# Design review: a nanobody against SpoVG

The surface covered by the starting nanobody centres on a helix of its target, the bacterial putative septation protein SpoVG. Exposed valine and methionine side chains form a hydrophobic patch among largely acidic neighbours, and the footprint extends onto nearby strand and loop residues.

Target sequence: MTITDVRVRKITKEGKMKAVVSITLDEEFVVHDIKVIEGEKGLFIAMPSRRASDGEYRDIAHPINTGTRGRIQQMILDAYEKAVMQETEDMEEIEDVEETANREEAE

Starting binder sequence: QLQLVESGGGLVQAGGSMRLSCAASRNVRLLLMGWHRQAPGKQRELVAKIILKRTKYADSVKGRFTISRDNTKNTVYLQMNSLKVEDTAVYYCAARDPGAKEYYWGQGTQVTVSS

Folding the sequences together gives this model.
């Protein structure tokens, strides 16, 4: 099983959830809604989950061994670093378009 | 609130080396940290930036400057080697939360490279 793409869908500035990510497996299958979470020892990933009928949360998709989980996590965190770098460059390019002016006109 | 204090600037001869430091008032391990500079009569420009383990440099300083950080001291460094007169500027430390629009800026430190 090979991770063939990692996409950072959203970067959030507040709270412990820092990003939402999708991964593509073998160019054929996508797992959405993986989250990058700030913990006490740094960043880690949380797999997509749902609440089961017994009230417990269960992962919808997850790695089944620690080696695979570690590799997926490192690839996602690398993609997060790239996305933050790219976001900064994009923001520098749009500084001359002030959001304040747009908000005032929308009133 | 985040305060950034630069130090280590001064006068150096061309070809020399200098190390700048940026002390942060709190933990910055998850922030985008960087160095910018402003020469007289010019706009402020990016020199180097770092997030986690990833770095990026302006083309004019690649191979000569190295950004690094020590998260235990909340400090970011800029090692400047093979300095040129063109590197003369006020150097500013900058920080930004990922996903945020605004930067935190330090007060700047003067670097003067004499021929």
């Amino acid at each position: 099983m090979t991770i063939t793409d990692v996409r950072v869908r959203k970067i959030t500035k507040e709270g412990k959830m820092k990003a939402v990510v999708s991964i593509t497996l073998d160019e054929e299958f996508v797992v959405h809604d993986i989250k990058v979470i700030e913990g006490e020892k740094g960043l880690f990933i949380a797999m997509p989950s749902r609440r089961a009928s017994d009230g417990e949360y269960r992962d919808i998709a997850h790695p089944i061994n620690t080696g695979t989980r570690g590799r997926i996590q490192q690839m996602i965190l690398d993609a997060y670093e790239k996305a933050v770098m790219q976001e900064t460059e994009d923001m520098e390019e749009i500084e001359d378009v002030e959001e304040t002016a747009n908000r005032e006109e929308a009133e | 609130q985040l305060q950034l204090v630069e130090s280590g600037g001064g006068l150096v001869q061309a070809g020399g080396s200098m190390r700048l430091s940026c002390a942060a008032s709190r933990n910055v391990r998850l922030l985008l940290m960087g160095w910018h500079r402003q020469a007289p009569g010019k706009q402020r420009e990016l020199v180097a930036k770092i997030i986690l383990k990833r770095t990026k440099y302006a083309d004019s300083v690649k191979g000569r400057f190295t950004i690094s950080r020590d998260n235990t001291k909340n400090t970011v460094y800029l090692q400047m080697n093979s300095l040129k007169v063109e590197d003369t500027a006020v150097y500013y430390c900058a920080a930004r939360d990922p996903g945020a629009k605004e930067y935190y800026w330090g007060q700047g430190t003067q670097v003067t490279v004499s021929s």

Every structure and change in binding described here is computed rather than measured. Numbering is sequential along each chain and follows no antibody scheme. Each mutant is made from and compared with the best design so far, called the reference.

At the start, binder L32, I51 and P98 cover the patch around target V84 and M85, while binder L30 lies against target E38 and L43. Salt bridges join binder R29 to target E38, binder R54 to target D78 and E81, binder K56 to target E89, and binder R96 to target E87.

## 1. L30->W and K101->H

As a result of L30->W and K101->H, predicted affinity falls sharply. In the reference, L30 in CDR1 rests on target E38 and L43, and K101 in CDR3 on target M91. The mutant cannot be placed reliably on the target, so its contacts are unknown. Neither edit can be singled out, and both are dropped.

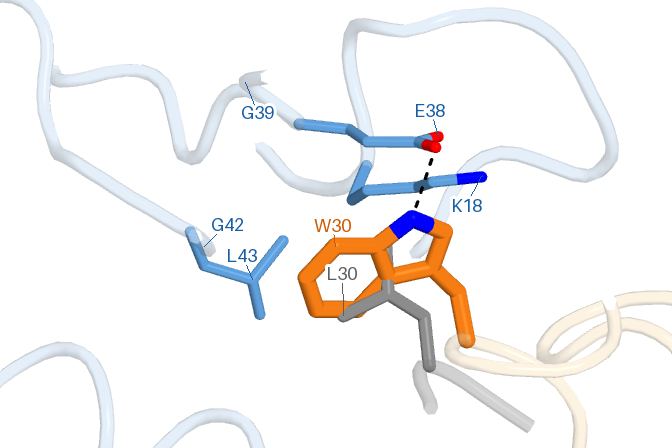
L30->W beside target E38, G42 and L43, with the old side chain gray, the new one orange and target residues blue. Dashes in these pictures mark polar contacts in a single prediction; the description keeps to bonds found in a majority of the models.

## 2. Y103->A

Y103->A gives a better predicted binder. The CDR3 tyrosine only grazes target T88 and E92, and alanine makes no lasting contact. Removing a bulky ring from the rim may let the rest of the loop settle, though the contacts alone do not explain the gain. This mutant becomes the reference.

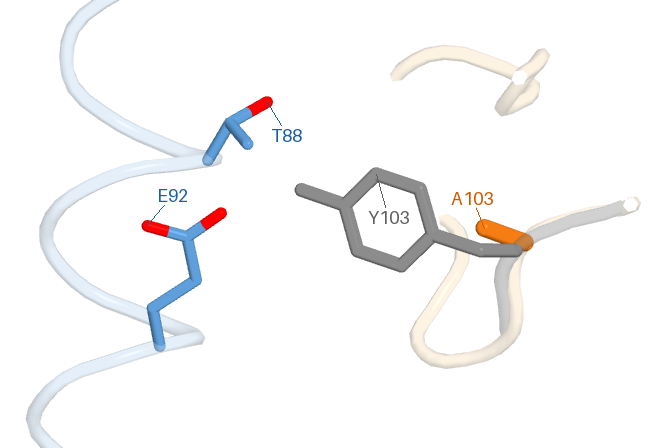
Y103->A beside target T88 and E92.

## 3. I51->L and P98->Q

The binder receives I51->L and P98->Q, and the computed outcome is a steep decline in binding. I51 in CDR2 sits against target E81, V84 and M85, and P98 in CDR3 against target Y80 and V84. No dependable pose emerges for the mutant. Leucine branches differently and glutamine replaces a rigid ring with a flexible polar chain, so either could disturb the fit around target V84. The reference stands.

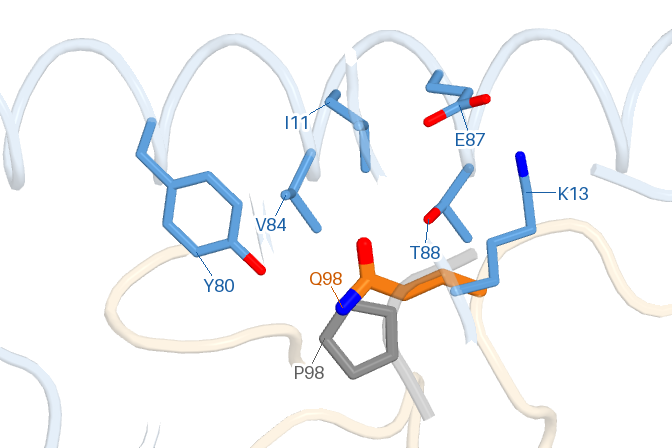
P98->Q with target K13, Y80, V84 and E87.

## 4. L32->P

With L32->P, modelled binding comes out far weaker than for the reference. The CDR1 leucine contacts target V84, M85 and T88, whereas the mutant's placement is uncertain. Proline has less reach and lacks a backbone NH, so it may both remove hydrophobic contact and distort the binder's backbone. L32 stays.

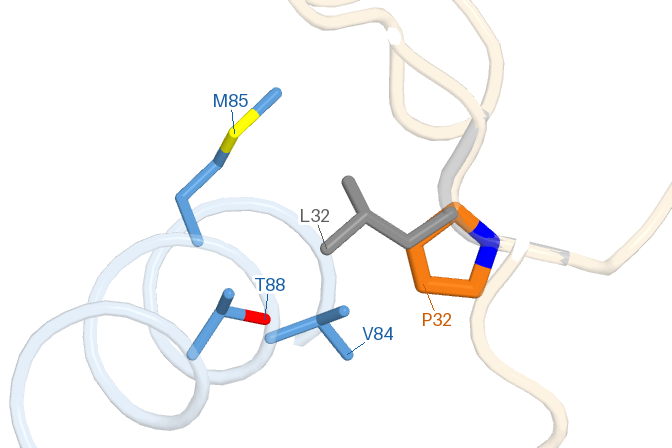
L32->P laid onto the earlier design's pose, with target V84, M85 and T88.

## 5. L52->R

The model says L52->R greatly weakens the interface. L52 in CDR2 nestles against target L43, Y80 and E81, where strand meets helix, and the arginine mutant finds no convincing pose. Despite the nearby glutamate, this partly hydrophobic spot probably accommodates a long, charged side chain poorly. The edit is discarded.

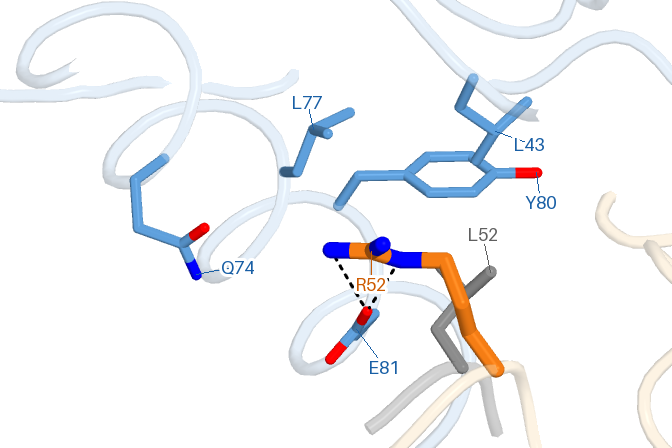
L52->R among target L43, L77, Y80 and E81.

## 6. R96->S and P98->D

Scoring R96->S with P98->D suggests much poorer binding. In the current reference, binder R96 only brushes target T88, while binder P98 lies on target Y80 and V84. The mutant's contacts cannot be established. A carboxylate on a hydrophobic patch with acidic surroundings is a plausible cause, but its effect is not separated from the loss of arginine. Neither edit is kept.

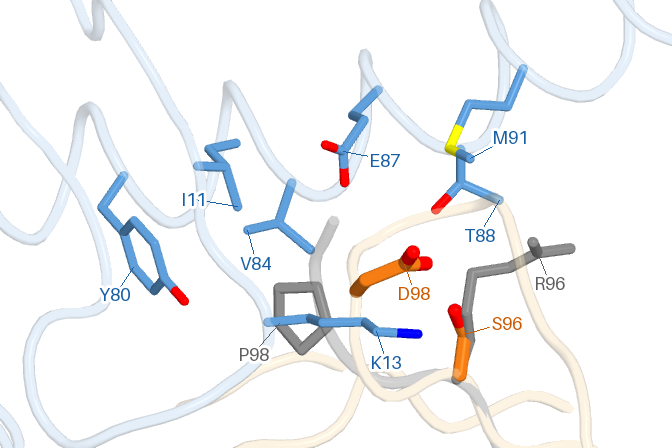
R96->S and P98->D laid onto the earlier design's pose, with target Y80, V84, E87 and T88.

## 7. I51->F and K56->A

As a result of I51->F and K56->A in CDR2, predicted affinity rises sharply. F51 keeps the isoleucine's contacts with target E81, V84 and M85 and also reaches Y80. A56 gives up the salt bridge to target E89 and only skims M85. The pose shifts, taking binder L32 off target M85 and T88, and binder L52 off target Y80.

Fuller coverage of the helix by an aromatic ring may outweigh these losses, although neither edit is tested alone. Both enter the reference.

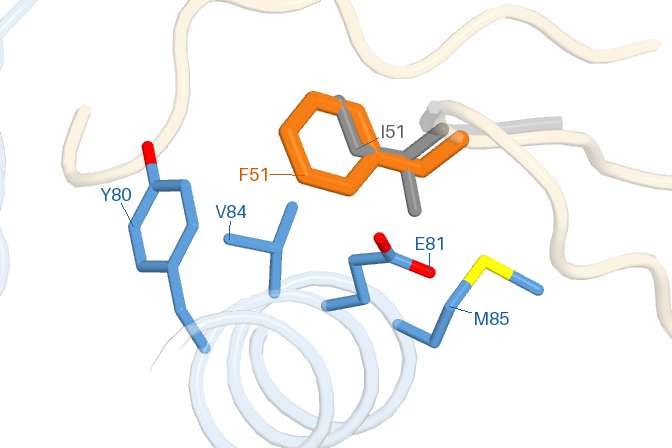
I51->F with target Y80, E81, V84 and M85.

## 8. K49->V and R54->W

K49->V with R54->W makes a far worse predicted binder. K49 in CDR2 lies against target M85 and hydrogen-bonds to its backbone; valine cannot make that bond and meets target T88 instead. W54 loses the arginine's salt bridges to target D78 and E81, but hydrogen-bonds to E81 and spreads onto target V97, E98 and E99.

In the shifted pose, binder L32 gains contact with target V84, and binder K53 a salt bridge to target D78. The added contacts apparently do not repay the lost polar ones. The reference is unchanged.

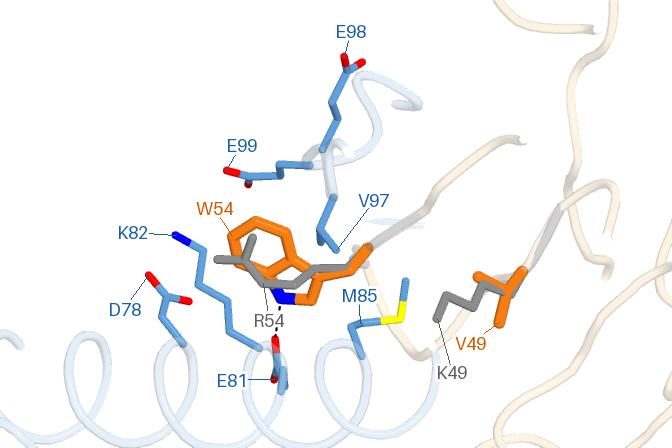
K49->V and R54->W, with the old binder laid onto the new pose, near target D78, E81, M85 and E98.

## 9. R29->N and L30->G

CDR1 takes the edits R29->N and L30->G, and the expected outcome is a decline in binding. By now R29 only skirts target E38 and G42, while L30 still rests on target E38 and L43. Neither replacement holds a steady contact. Lost leucine packing is a likely contributor, though the edits are not separated. Both are dropped.

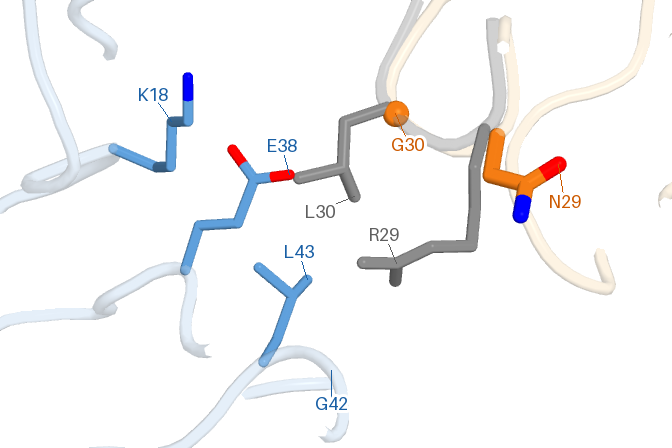
R29->N and L30->G with target K18, E38, G42 and L43.

## 10. D97->E

With D97->E, computed binding comes out about equal to the reference. The pose shifts, but either acid at this CDR3 position makes only glancing contact with target K13. The extra methylene preserves the charge and seems to add nothing useful, and D97 remains.

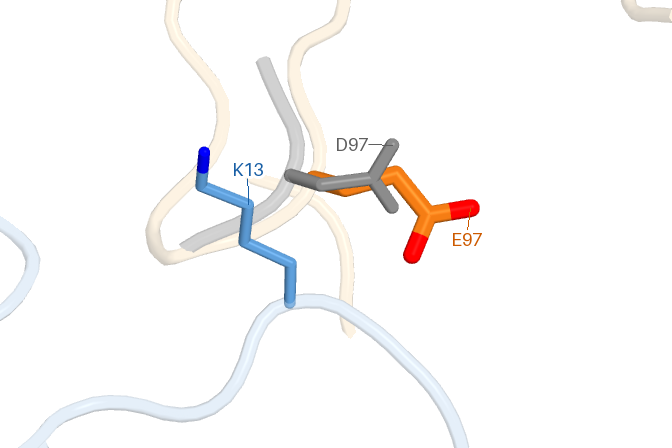
D97->E beside target K13.

## 11. L30->W

According to the model, L30->W on its own weakens the interface. Tryptophan retains the leucine's contacts with target E38 and L43, adds G42 and hydrogen-bonds to E38. Binder K53 also gains a salt bridge to target D78 and contact with E81. These gains do not explain the decline, though the large ring may fit awkwardly against the strands. L30 stays.

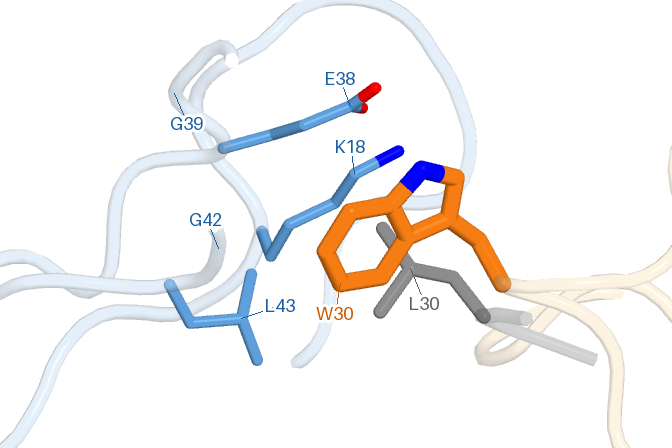
L30->W with target K18, E38, G42 and L43.

## 12. L30->N

Scoring L30->N points to poorer predicted binding. Asparagine hydrogen-bonds to target E38 but loses the leucine's packing against E38 and L43, and the pose moves. Together with the glycine and tryptophan results, this suggests that the site prefers a medium-sized hydrophobic side chain to a hydrogen bond donor. The reference stands.

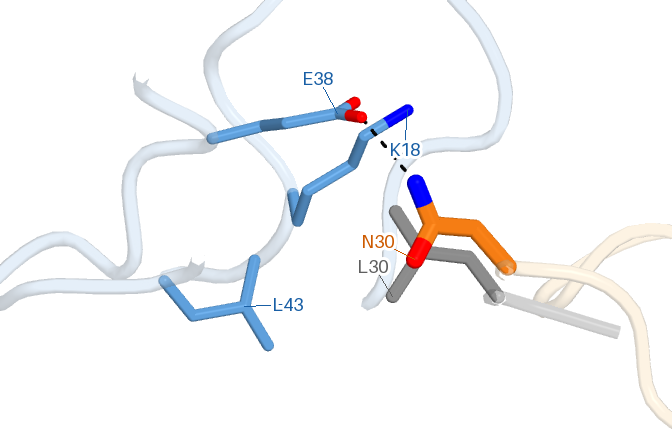
L30->N with target K18, E38 and L43.

## 13. K101->R

After K101->R, predicted affinity holds about level. The CDR3 lysine is only in fleeting contact with target M91, and arginine is similarly loose beside target D90 and M91. The charge is conserved and no salt bridge forms, which fits a peripheral position. The edit is not carried forward.

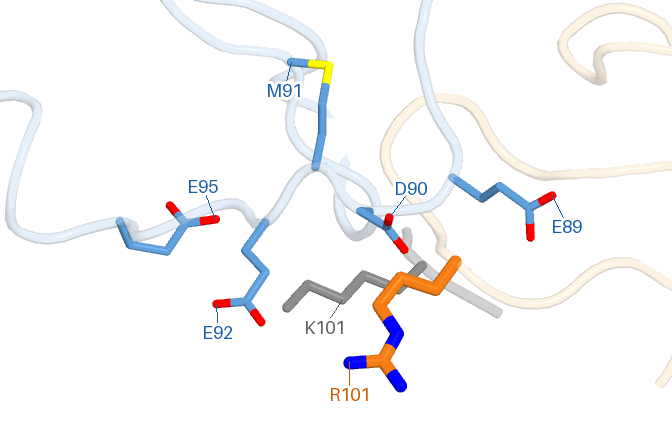
K101->R near target D90, M91 and E92.

## 14. R54->S

R54->S yields a better binder in the prediction. The CDR2 arginine forms salt bridges with target D78 and E81, but also sits near the like charge of target K82. Serine keeps contact with target E81 and M85 and makes both side-chain and backbone hydrogen bonds to E81. As the pose shifts, binder K53 adds a backbone hydrogen bond to the same glutamate.

A small hydroxyl side chain probably lets the loop close around target E81 while easing the repulsion. This mutant is the new reference.

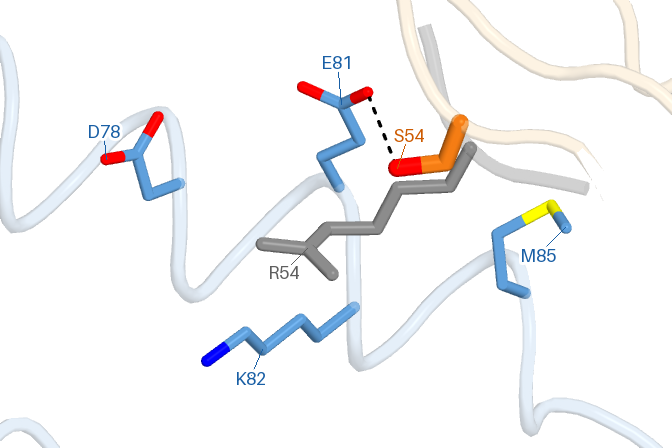
R54->S with target D78, E81, K82 and M85.

## 15. R29->N and F51->N

The edits R29->N and F51->N are made, and the modelled outcome is a large decline in binding. Binder R29 is marginal beside target E38 and G42, whereas binder F51 covers target Y80, E81, V84 and M85. The mutant has no trustworthy pose. Swapping the central ring for a small amide is the likelier cause, though it is not isolated. Neither edit is retained.

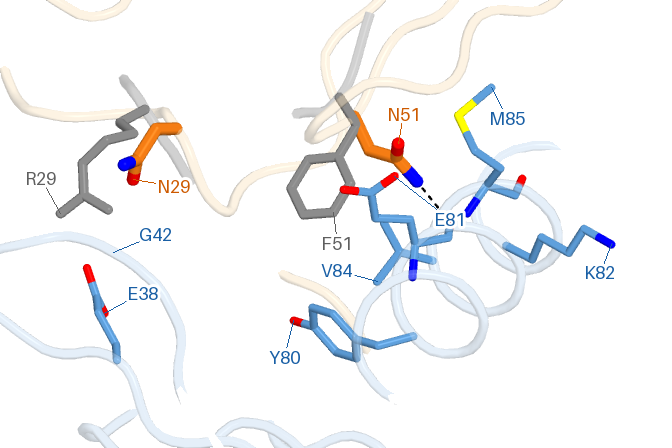
R29->N and F51->N with target E38, Y80, E81, V84 and M85.

## 16. G99->I

With G99->I, binding is predicted to be far weaker than for the reference. The CDR3 glycine makes a backbone hydrogen bond to target E87; isoleucine instead lies against target I11, T12 and K13. The binder shifts and gains contacts with target E38, T88 and E92. However, binder K53 loses its hydrogen bond to target E81, and binder S54 and R96 lose their packing against target E81 and E87, respectively. A branched side chain here seems to lever the binder out of position, and G99 stays.

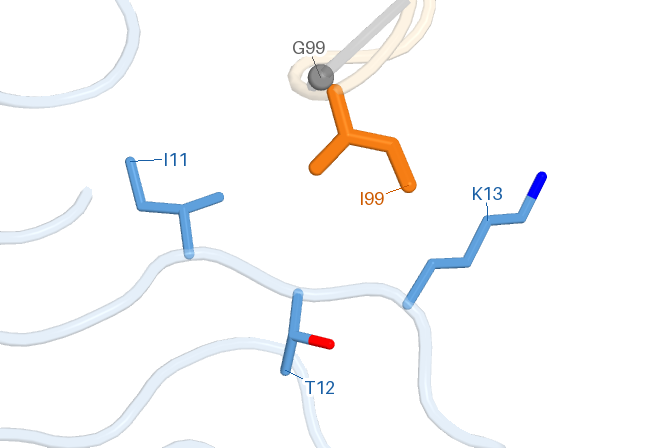
G99->I, with the old binder laid onto the new pose, beside target I11, T12 and K13.

## 17. S54->N

The model indicates that S54->N weakens the interface. The pose shifts, and asparagine keeps contact with target M85 but loses the serine's hydrogen bonds to target E81. Polarity alone appears insufficient, perhaps because the longer amide cannot reproduce the hydroxyl's close geometry. S54 is retained.

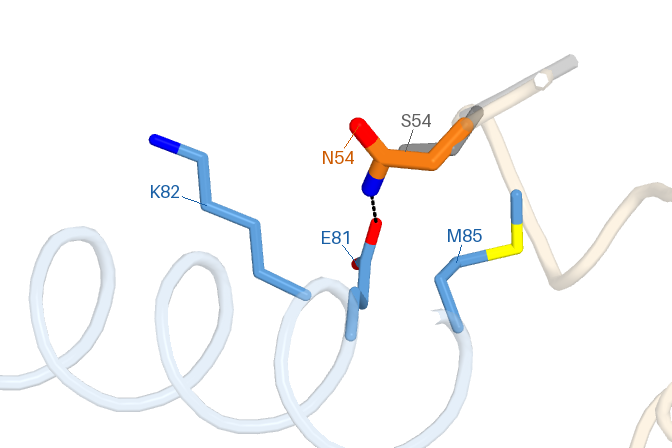
S54->N with target E81, K82 and M85.

## 18. F51->N and S54->K

Scoring F51->N with S54->K predicts much poorer binding. The edits remove both the ring that covers target Y80, E81, V84 and M85 and the hydroxyl that bonds to E81, and no reliable placement results. Lysine may also bring back repulsion from target K82, but the individual costs are unknown. The reference stands.

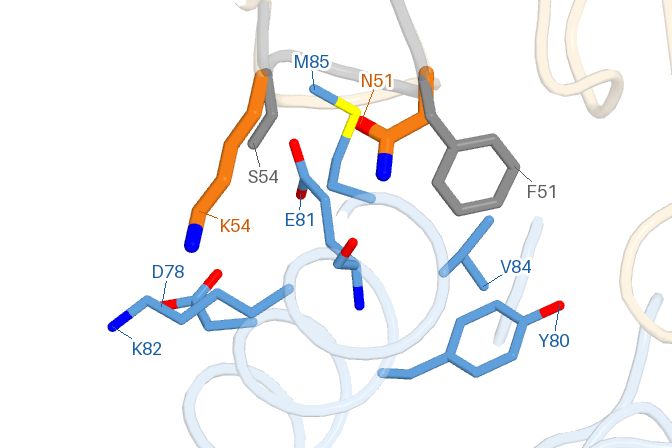
F51->N and S54->K laid onto the earlier design's pose, with target Y80, E81, K82, V84 and M85.

## The resulting design and what the target favors

The best design overall is mutant 14, which carries I51->F, R54->S, K56->A and Y103->A. It is predicted to bind far better than the starting nanobody, and its interface is modelled with confidence.

Final binder sequence: QLQLVESGGGLVQAGGSMRLSCAASRNVRLLLMGWHRQAPGKQRELVAKIFLKSTAYADSVKGRFTISRDNTKNTVYLQMNSLKVEDTAVYYCAARDPGAKEAYWGQGTQVTVSS

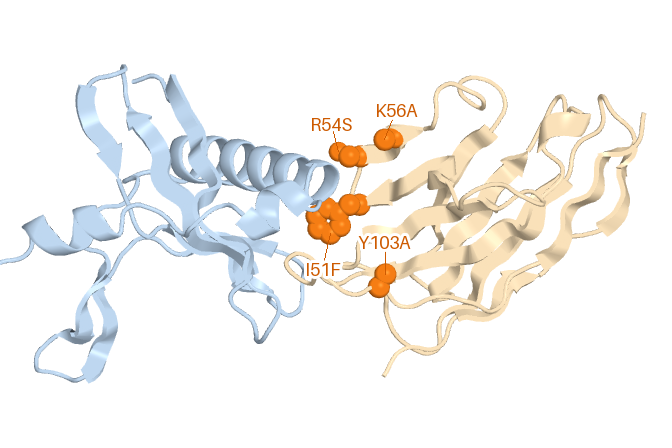
The whole final complex, with the target pale blue, the binder pale orange and side chains that differ from the start as orange spheres.

The predictions favor hydrophobic cover on the target helix at Y80, V84 and M85, supplied by an aromatic ring at binder position 51 with P98 alongside, although both positions are only tested in paired edits. Single edits support leucine at binder positions 30, 32 and 52, with L30 resting on target E38 and L43.

Around this core, they favor close polar contacts. A small serine at binder position 54 and the neighbouring K53 backbone hold target E81, binder K49 bonds to the backbone of target M85, and binder G99 and R96 engage target E87. Alanine suffices at binder positions 56 and 103, and charge-preserving swaps at 97 and 101 make little difference.

The predictions disfavor polar or charged replacements on the hydrophobic patch, proline at binder position 32, and added bulk at positions 30, 54 and 99. Extra contacts and salt bridges do not by themselves bring better computed binding here; a close fit against the helix appears to matter more.